The target is the phosphocarrier protein HPr from Bacillota.

Target sequence: MKQFSYTITGEQGLHARGAGKLVKEAQNFMSNISIVYNQRIENLKRLFTVACLGVKQGDLVTIRVEGNDEAEAATTLENYFRENL

Starting antibody Fv, numbered sequentially along each chain: VH: QVQLVQSGAEVKKPGSSVKVSCKASGGSINDYIIGWVRQAPGQGLEWVGSVVALFDFENYARKFQGRVTITADKSSNIAYMELTSLRFEDTAVYYCARQEIRRYSGGSYYYDDGLKVWGQGTTVTVSS VL: QSALTQPPSASGSPGQSVTISCTGTYNDIRYENYFSWYQQHAGKVPKLMIFEDSKRSSGVPDRFSGSKSGNTASLTVSGLQAEDEADYYCSSETESGTDLVFGGGTKLTVL

Computed backbone of the complex, before any changes:
Amino acid sequence: MKQFSYTITGEQGLHARGAGKLVKEAQNFMSNISIVYNQRIENLKRLFTVACLGVKQGDLVTIRVEGNDEAEAATTLENYFRENL
Amino acid sequence: QVQLVQSGAEVKKPGSSVKVSCKASGGSINDYIIGWVRQAPGQGLEWVGSVVALFDFENYARKFQGRVTITADKSSNIAYMELTSLRFEDTAVYYCARQEIRRYSGGSYYYDDGLKVWGQGTTVTVSS
Amino acid sequence: QSALTQPPSASGSPGQSVTISCTGTYNDIRYENYFSWYQQHAGKVPKLMIFEDSKRSSGVPDRFSGSKSGNTASLTVSGLQAEDEADYYCSSETESGTDLVFGGGTKLTVL
């Protein structure tokens, strides 16, 4: 299992459109990918679940990745957060 | 109430593209997940992909990744499915179908299970 | 679900009951993993019969019932009638929740 934490810097947080783009990135990988936020652990590949988390600017999220491609997935997702969120 | 009306039959050559339209009438396309399902002659139902106009989100079955583009035009209330690099095995009836998106008070969303409304189907024939 | 397996055919005599199975391979226990069932007569558009494992769609007779145990869904048609002769497909969500997968279909013959 690989994981990383990230503090959201984008003004709009993880709203519906931003959630959609993040979910699409996660769907490129075979690994099980979870987002941990406010004591919830949700599948990062599920659009409506992620869009409804209510993640805002300044909030800390943790991404957990487990599977055969976990190293590539974790690296790609961490770069995605840094560049877009 | 809400009906899905699809564009007419198409005959295409191998290597070409087809774009099928699916118009939602009697409601807003923002209230639906629009899915695309195909059925080759004598075969079963096969999922192609979906679009969620409300979120500008689309997803494709792995088999079609790289050859299919599914879009929604909110202003015209029309969803589109375009399949490129057509092969003889792409000969099928292509259906659009919908699931309803529901809203909670407080801004959360969920969707109803099941494809409740289907378009009439669009026959695409790939022939030399 | 990543794949759904159905028997290719089923049959019964008028008045009997027939059960069609559908077995999936994915089970994320955080989510419901609902199954739905569709009926398709030859040359017709598919019709939703059962959703959320066991709920009948509007206008579907109560002789159609659905259930789920583990990752196997069942469609039961009781009081079999000639008009029930059709293809039946199960469906469930993929991991994404916005995409579906279909079983291969079961041709139901009324003898």

Every structure and binding outcome described here is computed rather than measured.

The first design is VH Asn59→Thr/VL Ser96→Ala. VH Asn59 hydrogen-bonds to the target's Gln27, which VL Ser96 grazes (residues without a VH or VL label are the target's). Once these substitutions are introduced, predicted binding weakens. VH Thr59 scarcely reaches Gln27, and VH Glu58 loses its backbone bond to Lys24, probably loosening this polar edge.

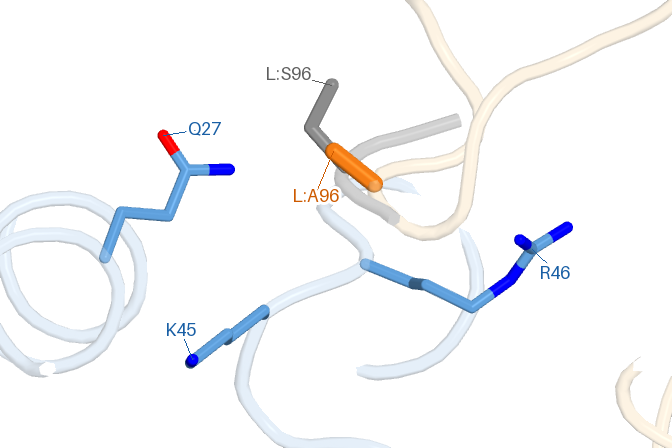
VL Ser96→Ala near Gln27, Lys45 and Arg46, with the old side chain gray, the new orange and the target blue. Only one of the repeated predictions is pictured each time, with dashes for its possible hydrogen bonds; the description keeps to bonds found in a majority of the models.

In VH Phe55→Pro/VL Arg30→Ile/VL Gly97→Gln, the phenylalanine originally lies against Ala16, Leu47, Phe48 and Ala51, the arginine meets Ser34 and Asn43, and the glycine skims Arg46. For predicted binding, the combination is severely detrimental. No reliable complex emerges, possibly because proline cannot fill the ring's hydrophobic site.

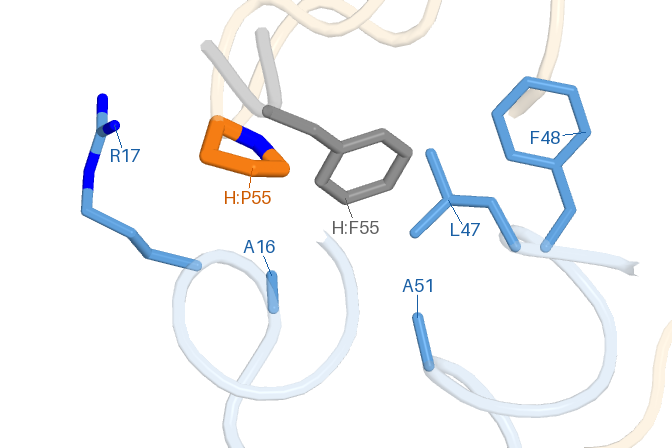
VH Phe55→Pro with Ala16, Leu47, Phe48 and Ala51.

VH Asp112→Ile/VL Ser96→Thr replaces an aspartate without lasting target contact and the serine near Gln27. Should it be adopted, the target is expected to be held more tightly. VL Thr96 rests against Gln27, perhaps through its added methyl group, although some other VL contacts lapse and VH Ile112 stays off the target. Both substitutions are carried forward.

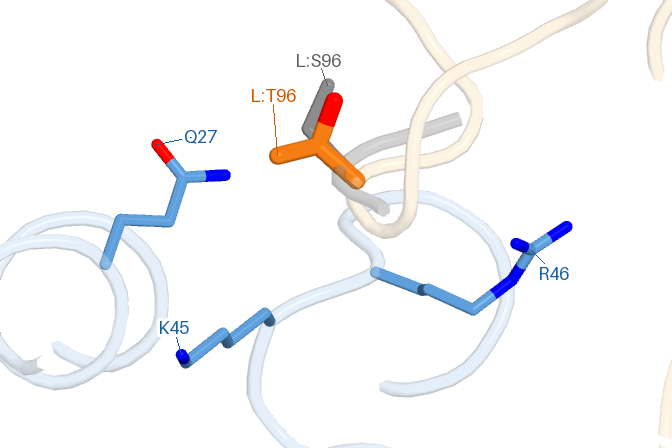
VL Ser96→Thr beside Gln27, Lys45 and Arg46.

VH Val52→Ile/VL Glu32→Tyr alters a CDR-H2 valine touching Leu47 and Phe48 and a glutamate with no persistent contact. The modelled interface is plausibly much less stable. VH Ile52 retains only Phe48, while VL Arg30 and VL Tyr31 lose hydrogen bonds, but neither substitution can be singled out.

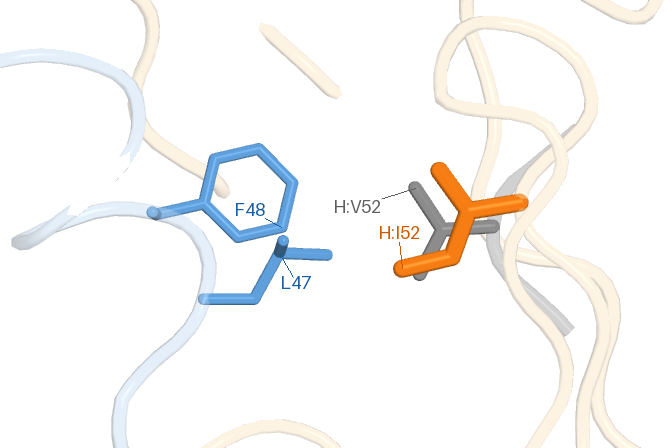
VH Val52→Ile beside Leu47 and Phe48.

VH Ile33→Val/VH Ile101→Met changes two residues flanking Phe48. If tested, it is predicted to fall far behind the best design so far. Both replacements still touch the ring, so the contacts explain little; a shorter valine and a more flexible methionine may enclose it less snugly.

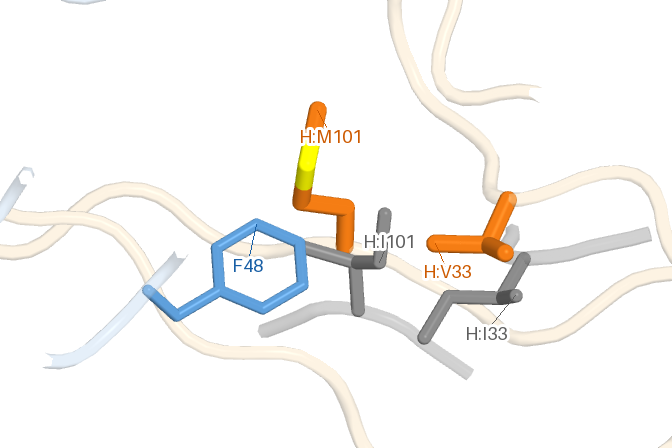
VH Ile33→Val/VH Ile101→Met around Phe48.

VH Phe57→Thr/VH Tyr111→Lys removes two rings, the first covering Gly20, Val23, Lys24 and Leu47, the second touching Phe48. With these in place, the Fv becomes a weaker predicted binder. VH Lys111 still meets Phe48, but VH Thr57 gives up Val23 and Leu47, suggesting that it is too small for this hydrophobic surface.

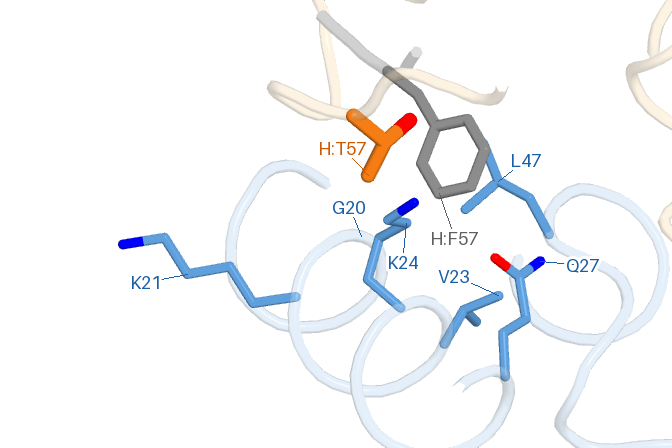
VH Phe57→Thr with Gly20, Val23, Lys24 and Leu47.

VH Val52→Ile/VH Gly107→Asn/VH Tyr111→Lys/VL Arg30→Gly revisits two neighbours of Phe48, and changes a CDR-H3 glycine without stable contact and the arginine at Ser34 and Asn43. As far as computed binding goes, the set is beneficial. VH Asn107 hydrogen-bonds to the Gln12 backbone and lies against Leu14 and His15, while VH Ser108 and VH Tyr109 gain bonds to the backbone of Cys52 and Ala51, respectively. This anchoring probably outweighs the lost CDR-L1 contacts. All four substitutions are kept, including two that earlier fared poorly with other partners.

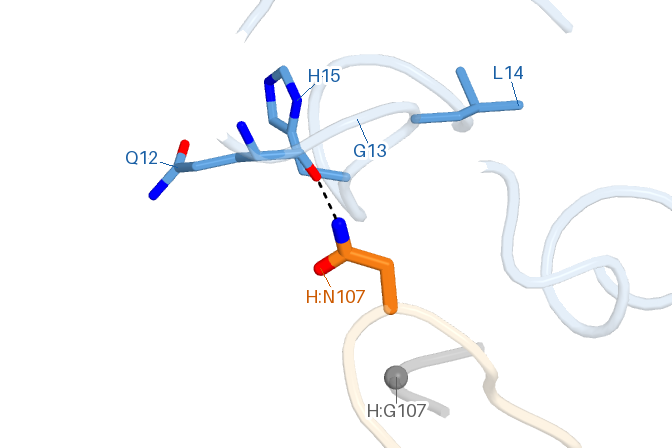
VH Gly107→Asn beside Gln12, Gly13, Leu14 and His15.

In VH Ile101→Thr/VH Tyr109→Arg/VL Gly97→Asn, the isoleucine originally touches Phe48, the tyrosine meets Ala16 and pairs backbones with Ala51 and Cys52, and the glycine skims Arg46. Should these be adopted, the predicted hold is far weaker. The binder shifts, VH Arg109 disengages and VH Asn107 loses its bond to Gln12, suggesting that the CDR-H3 contacts depend on one another.

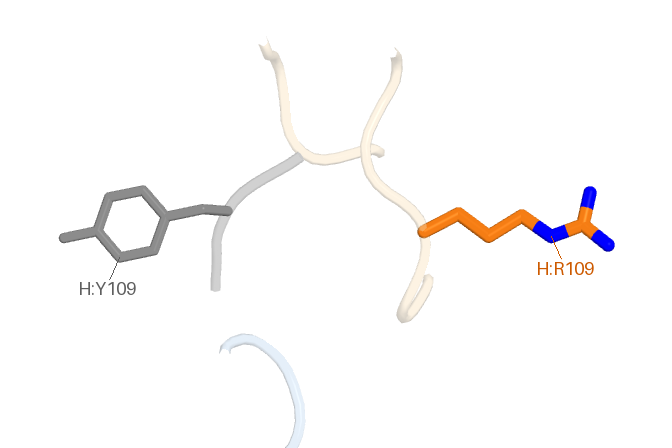
Close-up of VH Tyr109→Arg.

VH Phe55→Gly/VH Tyr109→Phe alters both aromatics on Ala16, the first now also covering Ala19 and Gly20. The computed interface is plausibly far less stable. No dependable binding mode is found; deleting a whole ring seems a likelier cause than deleting a hydroxyl.

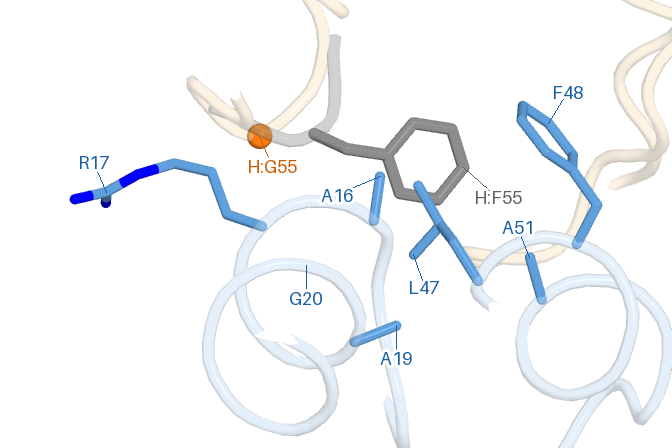
VH Phe55→Gly with Ala16, Ala19, Gly20, Leu47, Phe48 and Ala51.

VH Ile52→Leu/VL Thr94→His changes a contact with Phe48 and a threonine that brushes Arg46. If tested, it is expected to trail the best design so far by a wide margin. The same contacts persist and do not explain this, though both substitutions remove β-branching, which may shape these loops.

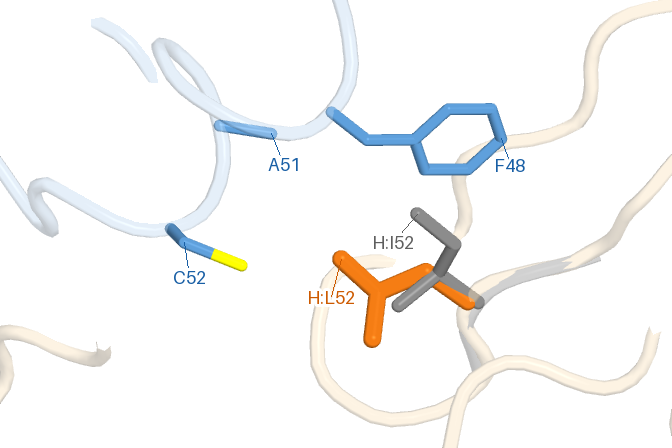
VH Ile52→Leu near Phe48, Ala51 and Cys52.

VH Leu54→Lys/VH Phe55→Ile/VL Asn33→Arg replaces two hydrophobic neighbours of Ala16 and a hydrogen-bond partner of Arg46. Once they are introduced, predicted binding becomes much weaker. The complex cannot be placed with confidence. Besides losing the ring, the design probably suffers from positive charges near Arg17 and Arg46.

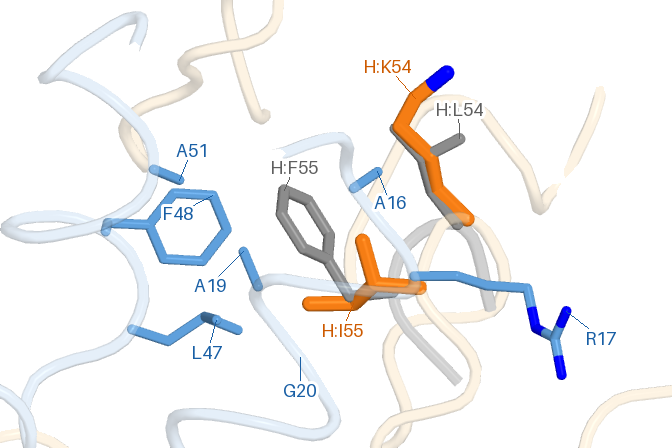
VH Leu54→Lys/VH Phe55→Ile with Ala16, Arg17, Leu47 and Phe48.

VH Ser108→Leu/VH Tyr110→Asn/VH Lys111→His/VL Thr98→Ala changes the serine bonded to Cys52, two residues at Phe48 and a threonine grazing Leu47. For modelled binding, this is strongly detrimental. VH Leu108 touches Cys52 but has no hydroxyl to bond with it, VH His111 and VL Ala98 leave the target, and VH Asn107 loses Gln12. CDR-H3 appears to slip from its anchors.

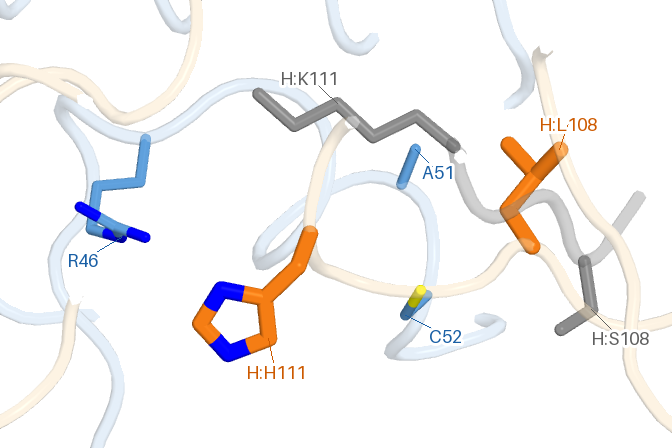
VH Ser108→Leu/VH Lys111→His near Arg46, Ala51 and Cys52.

VH Leu54→Phe/VH Phe55→Trp/VH Asn107→Leu/VH Tyr109→Arg alters three residues around Ala16 and the asparagine bonded to Gln12. Should it be adopted, the target is predicted to be held much more weakly. VH Phe54 leaves Ala16, VH Trp55 loses Ala19 and Gly20, and both new CDR-H3 residues largely detach. The larger rings may fit poorly, and leucine cannot reproduce the amide's hydrogen bond.

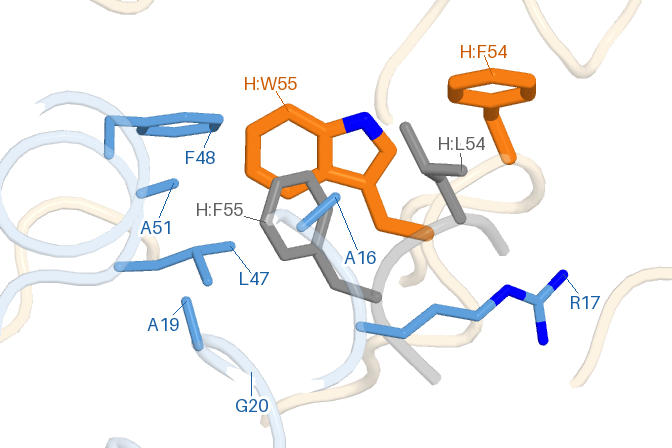
VH Leu54→Phe/VH Phe55→Trp with Ala16, Arg17, Gly20 and Phe48.

VH Phe55→Tyr/VH Asn107→Thr makes conservative changes to the ring on Ala16 and the amide at Gln12. The resulting model is plausibly far less stable. VH Tyr55 loses Ala19 and Gly20, VH Thr107 disengages, and VH Lys74 approaches the like-charged Arg17. Threonine may be too short, and a hydroxyl may not suit the ring's nonpolar site.

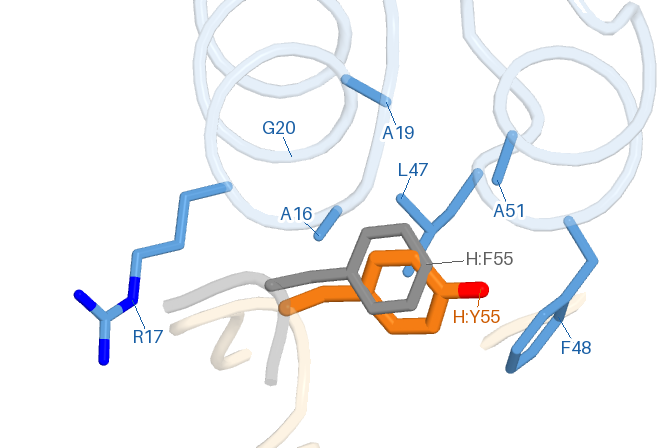
VH Phe55→Tyr with Ala16, Ala19, Gly20, Leu47 and Phe48.

VH Ile52→Val/VH Gly106→Pro/VH Lys111→Tyr/VH Asp113→Ser restores two original neighbours of Phe48 and changes two residues lacking steady contacts. If tested, it is predicted to finish far behind the best design so far. Both restored residues touch Phe48 and VH Val52 regains Leu47, so the contacts leave the decline unexplained.

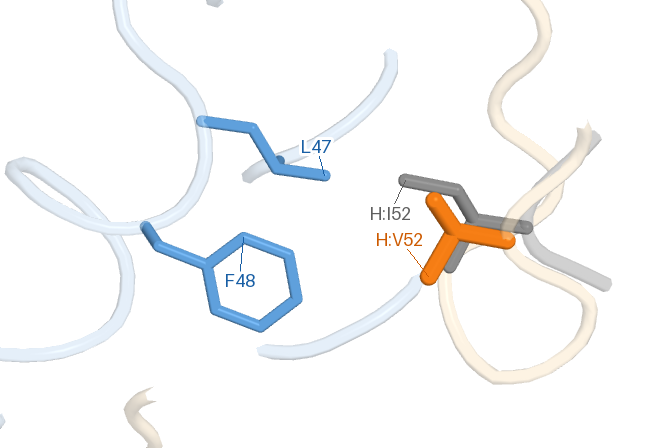
VH Ile52→Val beside Leu47 and Phe48.

VH Ser28→Asn/VH Gly106→Pro/VH Tyr110→Arg changes two residues off the interface and a tyrosine skimming Phe48. Once these are introduced, the Fv becomes a tighter predicted binder. The new residues touch the target lightly at most, yet VH Asn107 gains hydrogen bonds to the backbone of Gly54 and Val55, while VH Tyr109 loses its bond to Cys52. Proline may stiffen the loop helpfully here, although it did not rescue the preceding design. All three are carried forward.

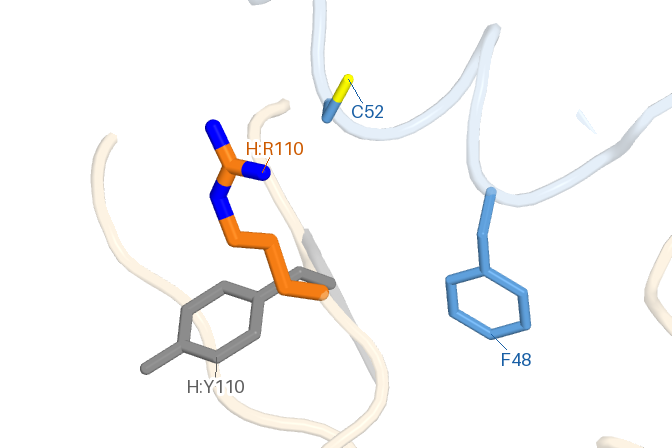
VH Tyr110→Arg near Phe48 and Cys52.

VH Leu54→Arg/VH Phe57→Ile/VH Tyr109→Ser/VH Arg110→His replaces two contacts with Ala16, the ring over Val23 and Leu47, and an arginine grazing Phe48 and Cys52. In predicted binding, the set is severely detrimental. No credible complex results, perhaps because two aromatics are lost and a positive charge arrives near Arg17.

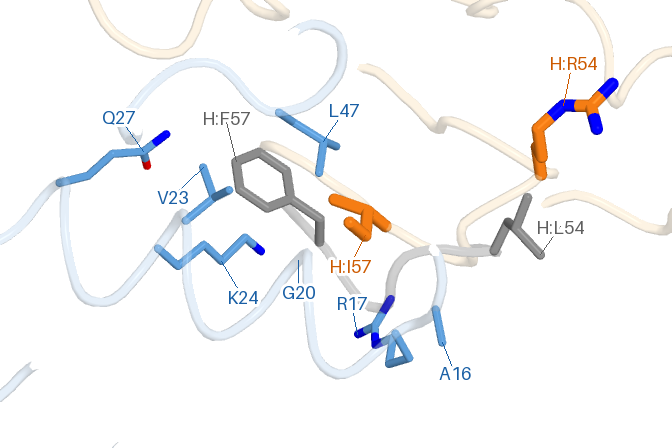
VH Leu54→Arg/VH Phe57→Ile with Ala16, Arg17, Val23 and Leu47.

The best design overall is the one completed by VH Ser28→Asn/VH Gly106→Pro/VH Tyr110→Arg. It has a confidently modelled interface and is predicted to bind far better than the starting Fv.

Final sequence: VH: QVQLVQSGAEVKKPGSSVKVSCKASGGNINDYIIGWVRQAPGQGLEWVGSVIALFDFENYARKFQGRVTITADKSSNIAYMELTSLRFEDTAVYYCARQEIRRYSPNSYRKIDGLKVWGQGTTVTVSS VL: QSALTQPPSASGSPGQSVTISCTGTYNDIGYENYFSWYQQHAGKVPKLMIFEDSKRSSGVPDRFSGSKSGNTASLTVSGLQAEDEADYYCSSETETGTDLVFGGGTKLTVL

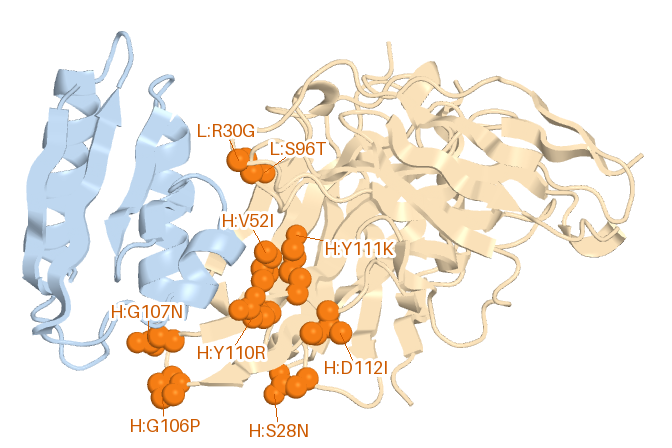
The final complex, with HPr pale blue, the binder pale orange and substituted side chains as orange spheres.

For HPr, the predictions favor hydrophobic cover for its helices and hydrogen bonds to its exposed backbone. VH Phe55 sits among Ala16, Gly20, Leu47, Phe48 and Ala51, supported by VH Leu54, while VH Phe57 extends over Val23 and Lys24. Isoleucines at VH 33, 52 and 101 surround Phe48, joined by VH Lys111. In CDR-H3, the favored residues are an amide at VH 107 for the Gln12 and Gly54–Val55 backbone, a small hydroxyl at VH 108 for Cys52, and tyrosine at VH 109 against Ala16. The acidic VH Asp56 and VL Glu93 form salt bridges with Arg17 and Arg46.

The predictions argue against replacing VH Phe55, even with another aromatic, shrinking VH Phe57, stripping CDR-H3 of its hydrogen-bonding anchors, or adding positive charge at VH 54 or VL 33 near the target's arginines. Because every design combines substitutions, these preferences remain inferences from recurring patterns.